Student: The target is an immunity repressor: MATNDQDVALLQQVIAAELRAARARTGRTQEEVADLTGYHRSTVNRLLGGTRKVDVLQLIDLAKALDTTPGEILDAAQREYERKKDTGPDPK

The starting binder is an antibody Fv: VH: QVQLVQSGAEVKKPGASVKVSCKASGYDITRYVINWMRQAPGQGLEWMGWIVPFLRRTTYADKFQGRVTFTLDTSISTAYMELSRLRSDDTAVYYCARGYRGTLSLDYWGQGTLVTVSS VL: DVVMTQSPLSLPVTLGQPASISCRSSQSLLHSDGDTYLHWYLQKPGQSPQLLIYLVSNRASGVPDRFSGSGSGTDFTLKISRVEAEDVGVYYCMQFLQAPATFGQGTKLEIK

Predicted complex (target, then binder):
Amino acid sequence: MATNDQDVALLQQVIAAELRAARARTGRTQEEVADLTGYHRSTVNRLLGGTRKVDVLQLIDLAKALDTTPGEILDAAQREYERKKDTGPDPK
Amino acid sequence: QVQLVQSGAEVKKPGASVKVSCKASGYDITRYVINWMRQAPGQGLEWMGWIVPFLRRTTYADKFQGRVTFTLDTSISTAYMELSRLRSDDTAVYYCARGYRGTLSLDYWGQGTLVTVSS
Amino acid sequence: DVVMTQSPLSLPVTLGQPASISCRSSQSLLHSDGDTYLHWYLQKPGQSPQLLIYLVSNRASGVPDRFSGSGSGTDFTLKISRVEAEDVGVYYCMQFLQAPATFGQGTKLEIK
């Protein structure tokens, strides 16, 4: 059960990293993403920074504003999560 | 030049509806939120809600929920606010305004539309 | 809803003198990422409101540097270093940390 918190934190960071990569590919600023979604620019900053979990509705909104889909983000994130989990430090 | 031009003044009877238009020029109306406010004579500003065109999502202030509808016709770059079951205390100037830079500040405002509700 | 309270509600000022308007919110307007969602507008006689200051202290485009904003948490101030005739109108603070967006009652600035 202790490793579940570490796994969740890793997945949160990997999802955020995929969102940041998608944003970089569009060339949009975080302010532009905020304008498209109606989010506070601070909310966009935290979600892309990995300091807050991205819920399903936020993922849908952000993926659209980043010219991608939730499926593409999640597929890339899951692949990277499994890679990092297999090469991460030993439990304990 | 970013500009929001609203429809002209209206006089309505209690129980009727009014639909105010807000035509955007100088930018892509789908890229920014549109807020609706009103100002009763001699009073301050009151936020009615907003539409997020890119997401096709609306939010209404609780006070107006069930009486107001925001719509958008992107083909003519125009947002609409319709308020139904009008009362005399709905007499006000109605404004549309654009959100900006993810700050939710309102950088461009329409000129306002006076709606007078009287019997 | 967040209640916004302005003072004074009426502000007569001599041309060339400074003016100061206070705005207080019923709760903190600080977002956890460090931005404070407090904005200032001026409504000149017969006109729609115009943005003066966003996020406490940032001047909107075209706003003269004699206007400045400050504050944090629940207490905010708009200052005009030297009032000019064109500054006449009603000043509003607004929060949009959370919906519904709410405005102060307005401060009417007049030249005496």
């Amino acid at each position: 059960m202790a490793t579940n918190d570490q796994d969740v934190a890793l997945l949160q960071q990997v999802i955020a990293a995929e969102l940041r990569a998608a944003r970089a590919r569009t060339g949009r600023t975080q302010e532009e993403v905020a304008d498209l979604t109606g989010y506070h620019r601070s909310t966009v900053n935290r979600l892309l920074g990995g300091t807050r979990k991205v819920d399903v509705l936020q993922l849908i909104d952000l993926a659209k504003a980043l010219d991608t889909t939730p499926g593409e983000i999640l597929d890339a994130a899951q692949r990277e999560y499994e890679r990092k989990k297999d090469t991460g430090p030993d439990p304990k | 030049q970013v500009q929001l031009v609203q429809s002209g003044a209206e006089v309505k009877k209690p129980g009727a509806s009014v639909k105010v238009s807000c035509k955007a020029s100088g930018y892509d109306i789908t890229r920014y939120v549109i807020n609706w406010m009103r100002q009763a004579p001699g009073q301050g500003l009151e936020w009615m809600g907003w539409i997020v065109p890119f997401l096709r999502r609306t939010t209404y202030a609780d006070k107006f929920q069930g009486r107001v509808t925001f719509t958008l016709d992107t083909s003519i770059s125009t947002a609409y606010m319709e308020l139904s079951r009008l009362r005399s205390d709905d007499t006000a100037v109605y404004y549309c305004a654009r959100g900006y830079r993810g700050t939710l500040s309102l950088d461009y405002w329409g000129q306002g539309t006076l709606v007078t509700v009287s019997s | 809803d967040v209640v916004m309270t302005q003072s004074p509600l009426s502000l007569p000022v001599t041309l060339g003198q400074p003016a100061s308007i206070s705005c207080r919110s019923s709760q903190s307007l600080l977002h956890s990422d460090g931005d404070t969602y407090l904005h200032w507008y001026l409504q000149k006689p017969g006109q729609s409101p115009q943005l003066l200051i966003y996020l406490v202290s940032n001047r909107a485009s075209g706003v003269p540097d004699r206007f400045s904003g400050s504050g944090s948490g629940t207490d905010f101030t708009l200052k005009i270093s030297r009032v000019e005739a064109e500054d006449v109108g009603v000043y509003y603070c607004m929060q949009f940390l959370q919906a519904p967006a709410t405005f102060g009652q307005g401060t009417k600035l007049e030249i005496k």

How does it sit on the target?

Tutor: All structures and binding changes here are computed predictions, unconfirmed by measurement. Numbering is sequential along each chain, with binder residues marked VH or VL.

In CDR-H2, VH Phe54 and Leu55 lie against the target's patch around Leu36, Thr37 and Lys64, while VH Arg57 pairs with target Asp61. In CDR-H3, the backbone of VH Gly102 hydrogen-bonds to target Asp35 and Arg41. VL His31, Tyr37, Phe96 and Leu97 gather around target His40, and VL Asp35 forms a salt bridge with target Arg41.

Student: Does binding get worse or better with VH R31M+L104Q?

Tutor: Most likely neither, so the starting design remains the running best. VH Met31 still touches target Leu36 and removes a positive charge near target Arg28. VH Gln104 stays against target His40 and adds a hydrogen bond to the backbone of target Gly38. These apparent gains bring no clear benefit.

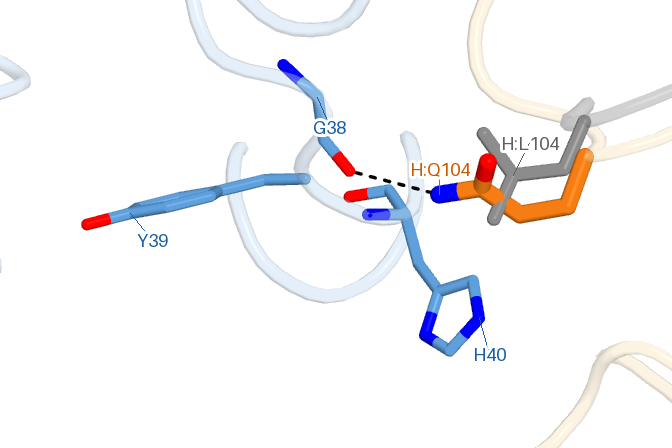
VH L104Q near target Gly38, Tyr39 and His40, with the old side chain gray, the new one orange and target residues blue. The close-ups each come from a single predicted structure, whose polar contacts are dashed; the text counts only contacts that most of the models share.

Student: Would VH R56K+Y100S hurt how this binder sticks?

Tutor: Yes, it's predicted to hurt badly. VH Arg56 sits near the like charge of target Lys64, whereas its replacement makes no lasting contact. VH residue 100 only grazes target Asp35 either way. The contacts don't explain the loss, though the tyrosine may support the shape of CDR-H3.

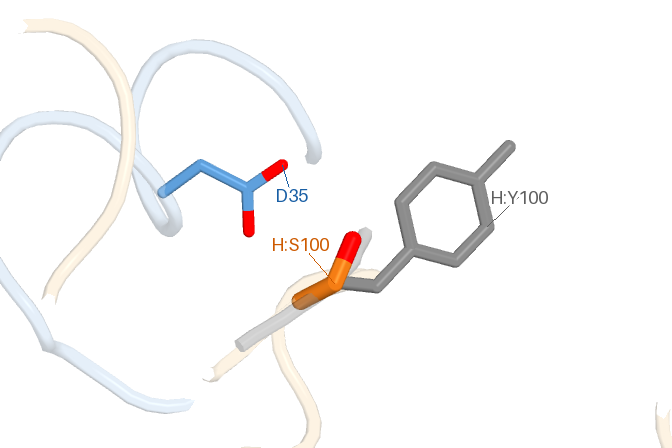
VH Y100S beside target Asp35.

Student: Claim: VH Y32R + VL L97V and the running best bind about equally. True or false?

Tutor: False; this candidate is predicted to bind better and becomes the running best. VH Arg32 keeps the tyrosine's contact with target Asp35 and adds a salt bridge, a plausible source of the gain. VL Val97 preserves the backbone hydrogen bond to target His40. Elsewhere, VL Ser32 gains a hydrogen bond to target Arg52, and VL His31 loses one to target Thr43.

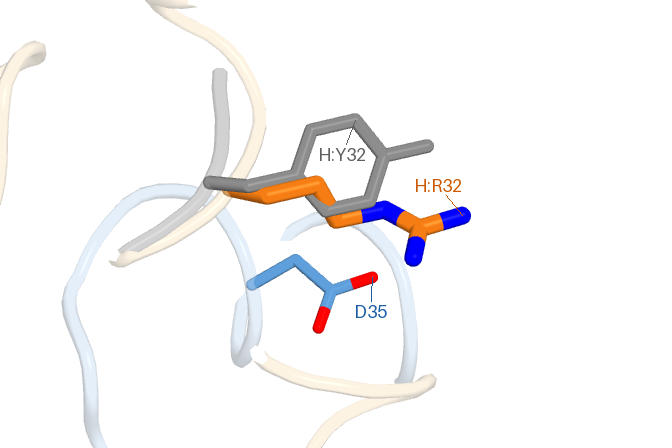
VH Y32R beside target Asp35.

Student: What would you expect from VH G102Y + VL D35H?

Tutor: Expect much weaker binding. VH Gly102 lies backbone to backbone with target Arg41, where a ring may not fit, and VL His35 gives up the negative charge that pairs with that arginine. The candidate has no reliable placement, so both explanations are inferences.

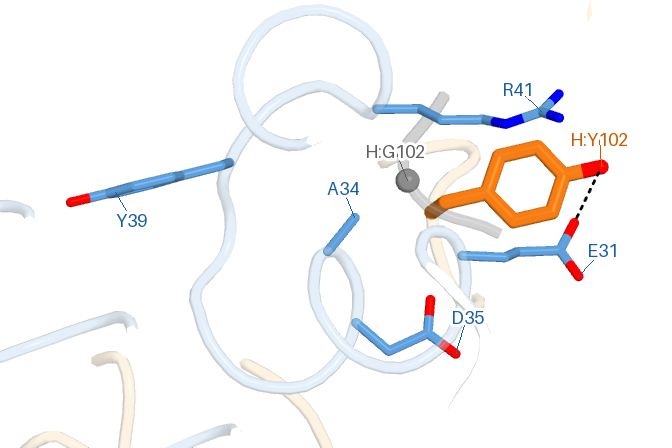
VH G102Y among target Glu31, Asp35 and Arg41.

Student: Is VH R31S+V52S+G102E + VL G34T something I'd regret ordering?

Tutor: Probably; predicted binding falls sharply, and the new contacts are uncertain. Beforehand, VH Arg31 touches target Leu36, VH Val52 meets target Thr37, and VL Gly34 skims target Ser42. VH Glu102 might bring unwelcome bulk and charge beside target Asp35, but its effect isn't isolated.

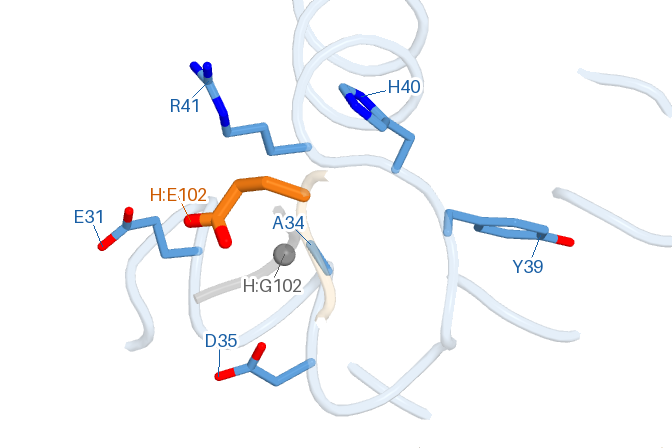
VH G102E with target Glu31, Asp35, His40 and Arg41.

Student: Is binding worse or better with VH R31K + VL D33N?

Tutor: Worse, most likely. VH Lys31 keeps the contact with target Leu36. In the running best, VL Asp33 hydrogen-bonds to target Thr43 and forms a salt bridge with target Arg52. Neutral asparagine keeps the hydrogen bond but loses the bridge, suggesting that the charge matters.

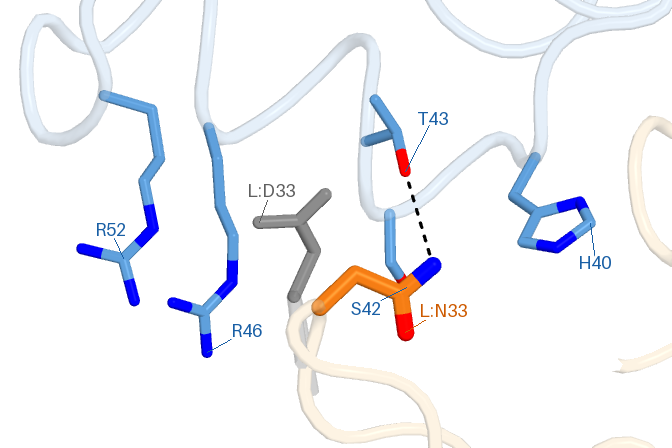
VL D33N near target Ser42, Thr43, Arg46 and Arg52.

Student: Would VH R32T+V33T+L104I hurt binding?

Tutor: Yes, the predicted loss is large. VH Thr32 still touches target Asp35 but cannot form the salt bridge. VH residue 33 stays at the fringe of the interface, and VH Ile104 meets target His40 as leucine does. The missing charge pair is the clearest suspect, though the others may contribute.

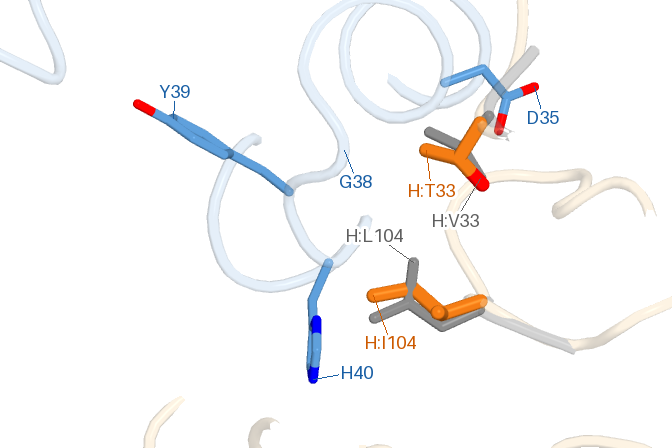
VH L104I+V33T with target Asp35, Gly38 and His40.

Student: True or false: VH G102F+T103Y + VL Y37Q binds about as well as the running best?

Tutor: False; modelled binding is far worse. VH Phe102 rests against target Glu31 and Arg41 but loses glycine's backbone bond to the latter. VH Tyr103 gives up threonine's contact with that arginine, and VL Gln37 lacks tyrosine's hydrogen bonds to target Ser42. VH Arg101 also parts from target Glu31, and VH Trp50 from target Gly38, so the added bulk may displace its neighbours.

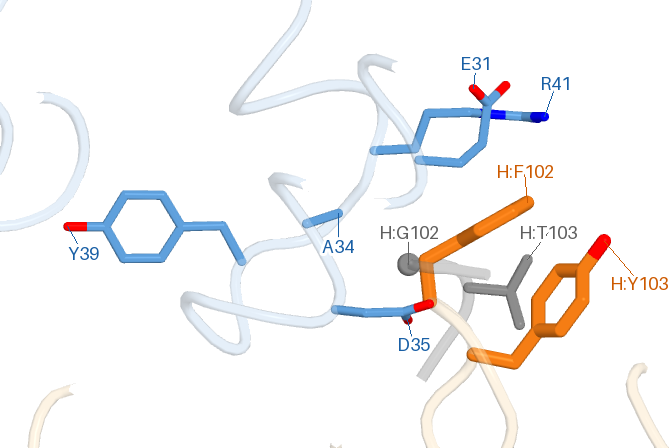
VH G102F+T103Y near target Glu31, Asp35 and Arg41.

Student: What should I expect with VH G102E + VL G34F+L55I+V97I?

Tutor: Expect far weaker binding, with no dependable picture of the complex. In the running best, VL Gly34 and Leu55 only brush the target, and VL Val97 holds target His40 through its backbone. Replacing the closely fitted VH Gly102 is again a likely cause, though not a proven one.

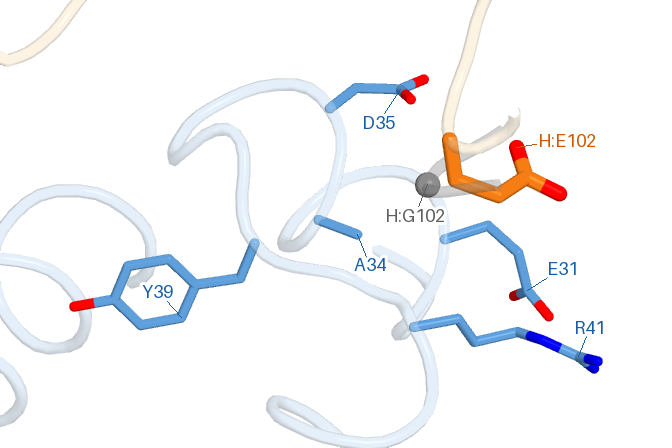
VH G102E beside target Ala34, Asp35, Tyr39 and Arg41.

Student: Would I regret ordering VH R31S+F54H+R101K + VL S32K?

Tutor: No, it improves predicted binding and becomes the running best. VH Ser31 removes a positive charge near target Arg28. VH His54 stays against target Leu36 and Lys64, hydrogen-bonding to the latter's backbone, but leaves target Ala65. VL Gly34 gains a backbone bond to target Ser42.

Against that, VH Lys101 loses the salt bridge to target Glu31, and VL Lys32 trades a hydrogen bond with target Arg52 for contact between like charges. No single substitution can take the credit.

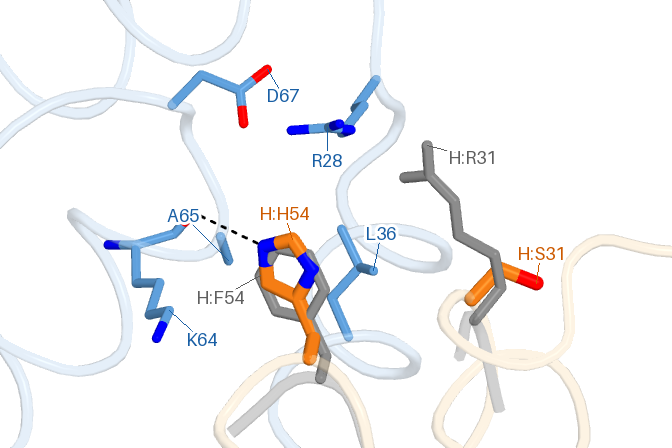
VH F54H+R31S near target Arg28, Leu36, Lys64 and Ala65.

Student: Does VH T103D + VL G34S make binding worse or better?

Tutor: Much worse, most likely. VH Asp103 hardly reaches target Arg41, which threonine lies against, so the opposite charges yield no salt bridge. VL Ser34 exchanges the backbone bond to target Ser42 for a hydrogen bond to target Arg46. VL Asp35 and Tyr37 lose contacts too, hinting that CDR-L1 shifts.

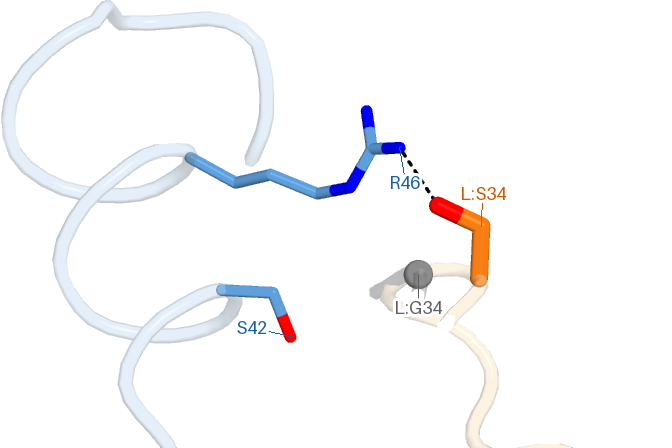
VL G34S with target Ser42 and Arg46.

Student: Would VH S31R+R32H+H54F + VL K32S weaken the binder's hold?

Tutor: Yes, it's predicted to. VH Arg31 returns a positive charge near target Arg28, VH Phe54 regains target Ala65 but drops histidine's hydrogen bond, and VL Ser32 scarcely meets target Arg52. Alongside these reversions, VH His32 loses the salt bridge to target Asp35, again consistent with a preference for arginine there.

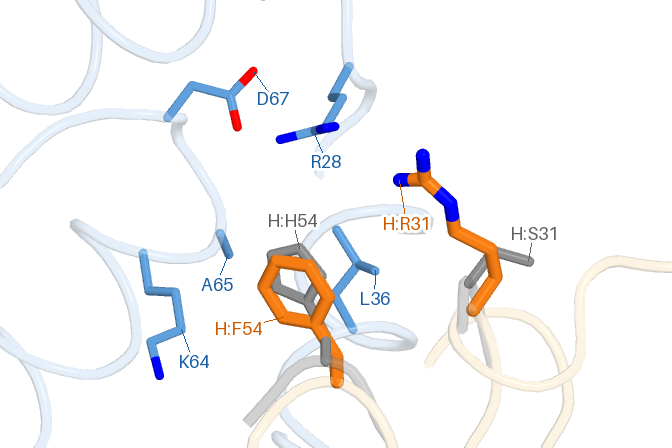
VH H54F+S31R near target Arg28, Leu36, Lys64 and Ala65.

Student: Claim: VH S31Y+V52Q + VL D33N+D35N binds about like the running best. True or false?

Tutor: False; it's predicted to bind far worse, and how it would sit is unclear. The VL substitutions neutralize the partners of target Arg52 and Arg41, which plausibly costs attraction. The VH substitutions also enlarge side chains near target Leu36 and Thr37.

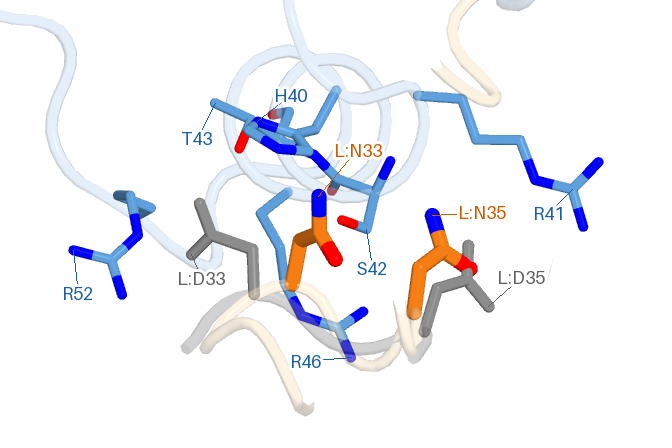
VL D33N+D35N, laid onto the earlier design's pose, near target Arg41, Ser42, Arg46 and Arg52.

Student: What would you expect from VH V33P + VL L29A+N58K?

Tutor: Expect stronger binding, probably; this becomes the running best. VH Pro33 settles against target Asp35, which valine only skims, and VH Val52 gains contact with target Gly38. Proline may also stiffen the loop. VL residue 29 stays off the interface, while VL Lys58 brings a like charge near target Arg41. VH Thr103 and VL Lys32 lose some packing. The proline is a tempting explanation, but it isn't tested alone.

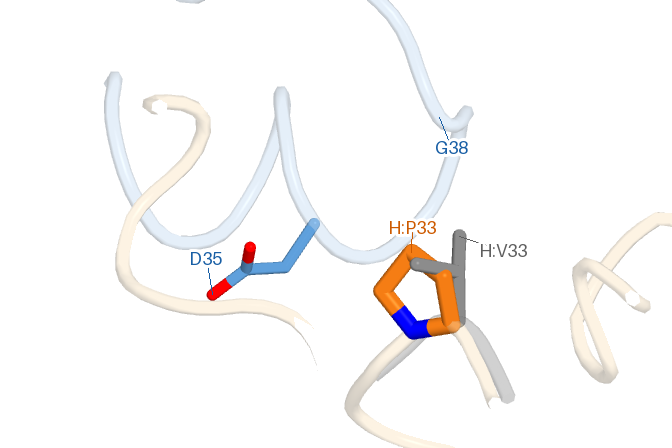
VH V33P beside target Asp35 and Gly38.

Student: Is VL H31N+D33E an order I'd regret?

Tutor: Probably; computed binding gets worse. VL Asn31 hydrogen-bonds to target His40 and Ser42 but lacks histidine's close fit against the former. VL Glu33 keeps the bridge to target Arg52, yet loses aspartate's bridge to target Arg46 and its hydrogen bond to target Thr43. Length may matter here as well as charge.

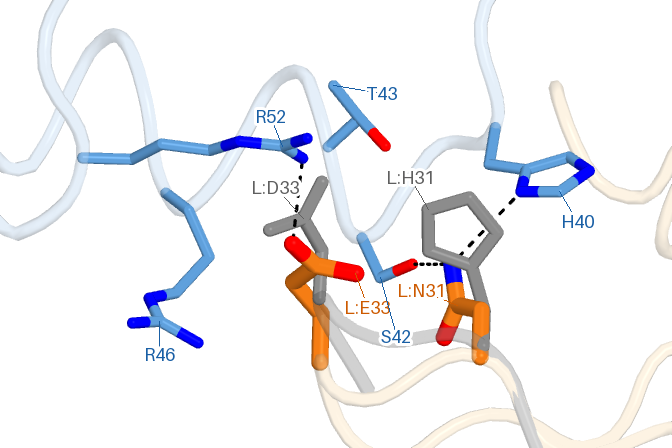
VL D33E+H31N among target His40, Thr43, Arg46 and Arg52.

Student: Does binding get worse or better with VH L55S+Y100N + VL V97A?

Tutor: Far worse, most likely, and no trustworthy arrangement emerges. VH Leu55 nestles among target Thr37, Asp61 and Lys64, a space serine probably cannot fill. Losing VH Tyr100 may again unsettle CDR-H3. VL Val97 uses its backbone to reach target His40, which alanine could do in principle.

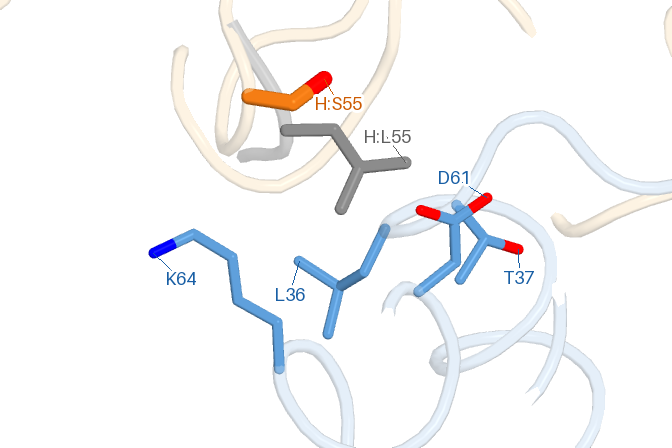
VH L55S, laid onto the earlier design's pose, near target Thr37, Asp61 and Lys64.

Student: Which design is best overall?

Tutor: The one carrying VH R31S+Y32R+V33P+F54H+R101K and VL L29A+S32K+N58K+L97V. It is predicted to bind far better than the start, with a confidently modelled interface.

Its sequence is: VH: QVQLVQSGAEVKKPGASVKVSCKASGYDITSRPINWMRQAPGQGLEWMGWIVPHLRRTTYADKFQGRVTFTLDTSISTAYMELSRLRSDDTAVYYCARGYKGTLSLDYWGQGTLVTVSS VL: DVVMTQSPLSLPVTLGQPASISCRSSQSALHKDGDTYLHWYLQKPGQSPQLLIYLVSKRASGVPDRFSGSGSGTDFTLKISRVEAEDVGVYYCMQFVQAPATFGQGTKLEIK

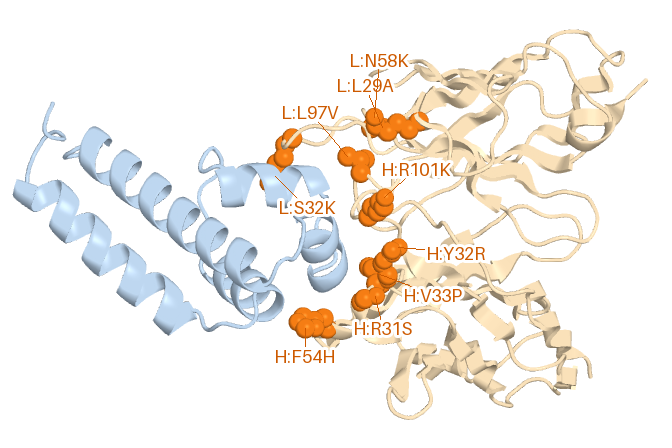
The whole final complex, with the target pale blue, the binder pale orange and side chains that differ from the start as orange spheres.

Student: So what does this target want from a binder?

Tutor: The predictions favor well-placed opposite charges: VH Arg32 at target Asp35, VH Arg57 at target Asp61, VL Asp35 at target Arg41, and the short VL Asp33 at target Arg46 and Arg52. They favor a snug fit along target residues 35 to 38, supplied by VH Pro33, Trp50, Val52, His54 and Leu55. Around target His40, they favor keeping the hydrogen-bonding rings of VL His31 and Tyr37, with backbone bonds from VL Phe96 and Val97.

They argue against enlarging VH Gly102 or VL Gly34, neutralizing those VL aspartates, making VH Val52 or Leu55 polar, or shrinking VH Tyr100. Every candidate combines substitutions, so these preferences are inferred, with the most consistent support for keeping VH Gly102, VH Arg32 and VL Asp33.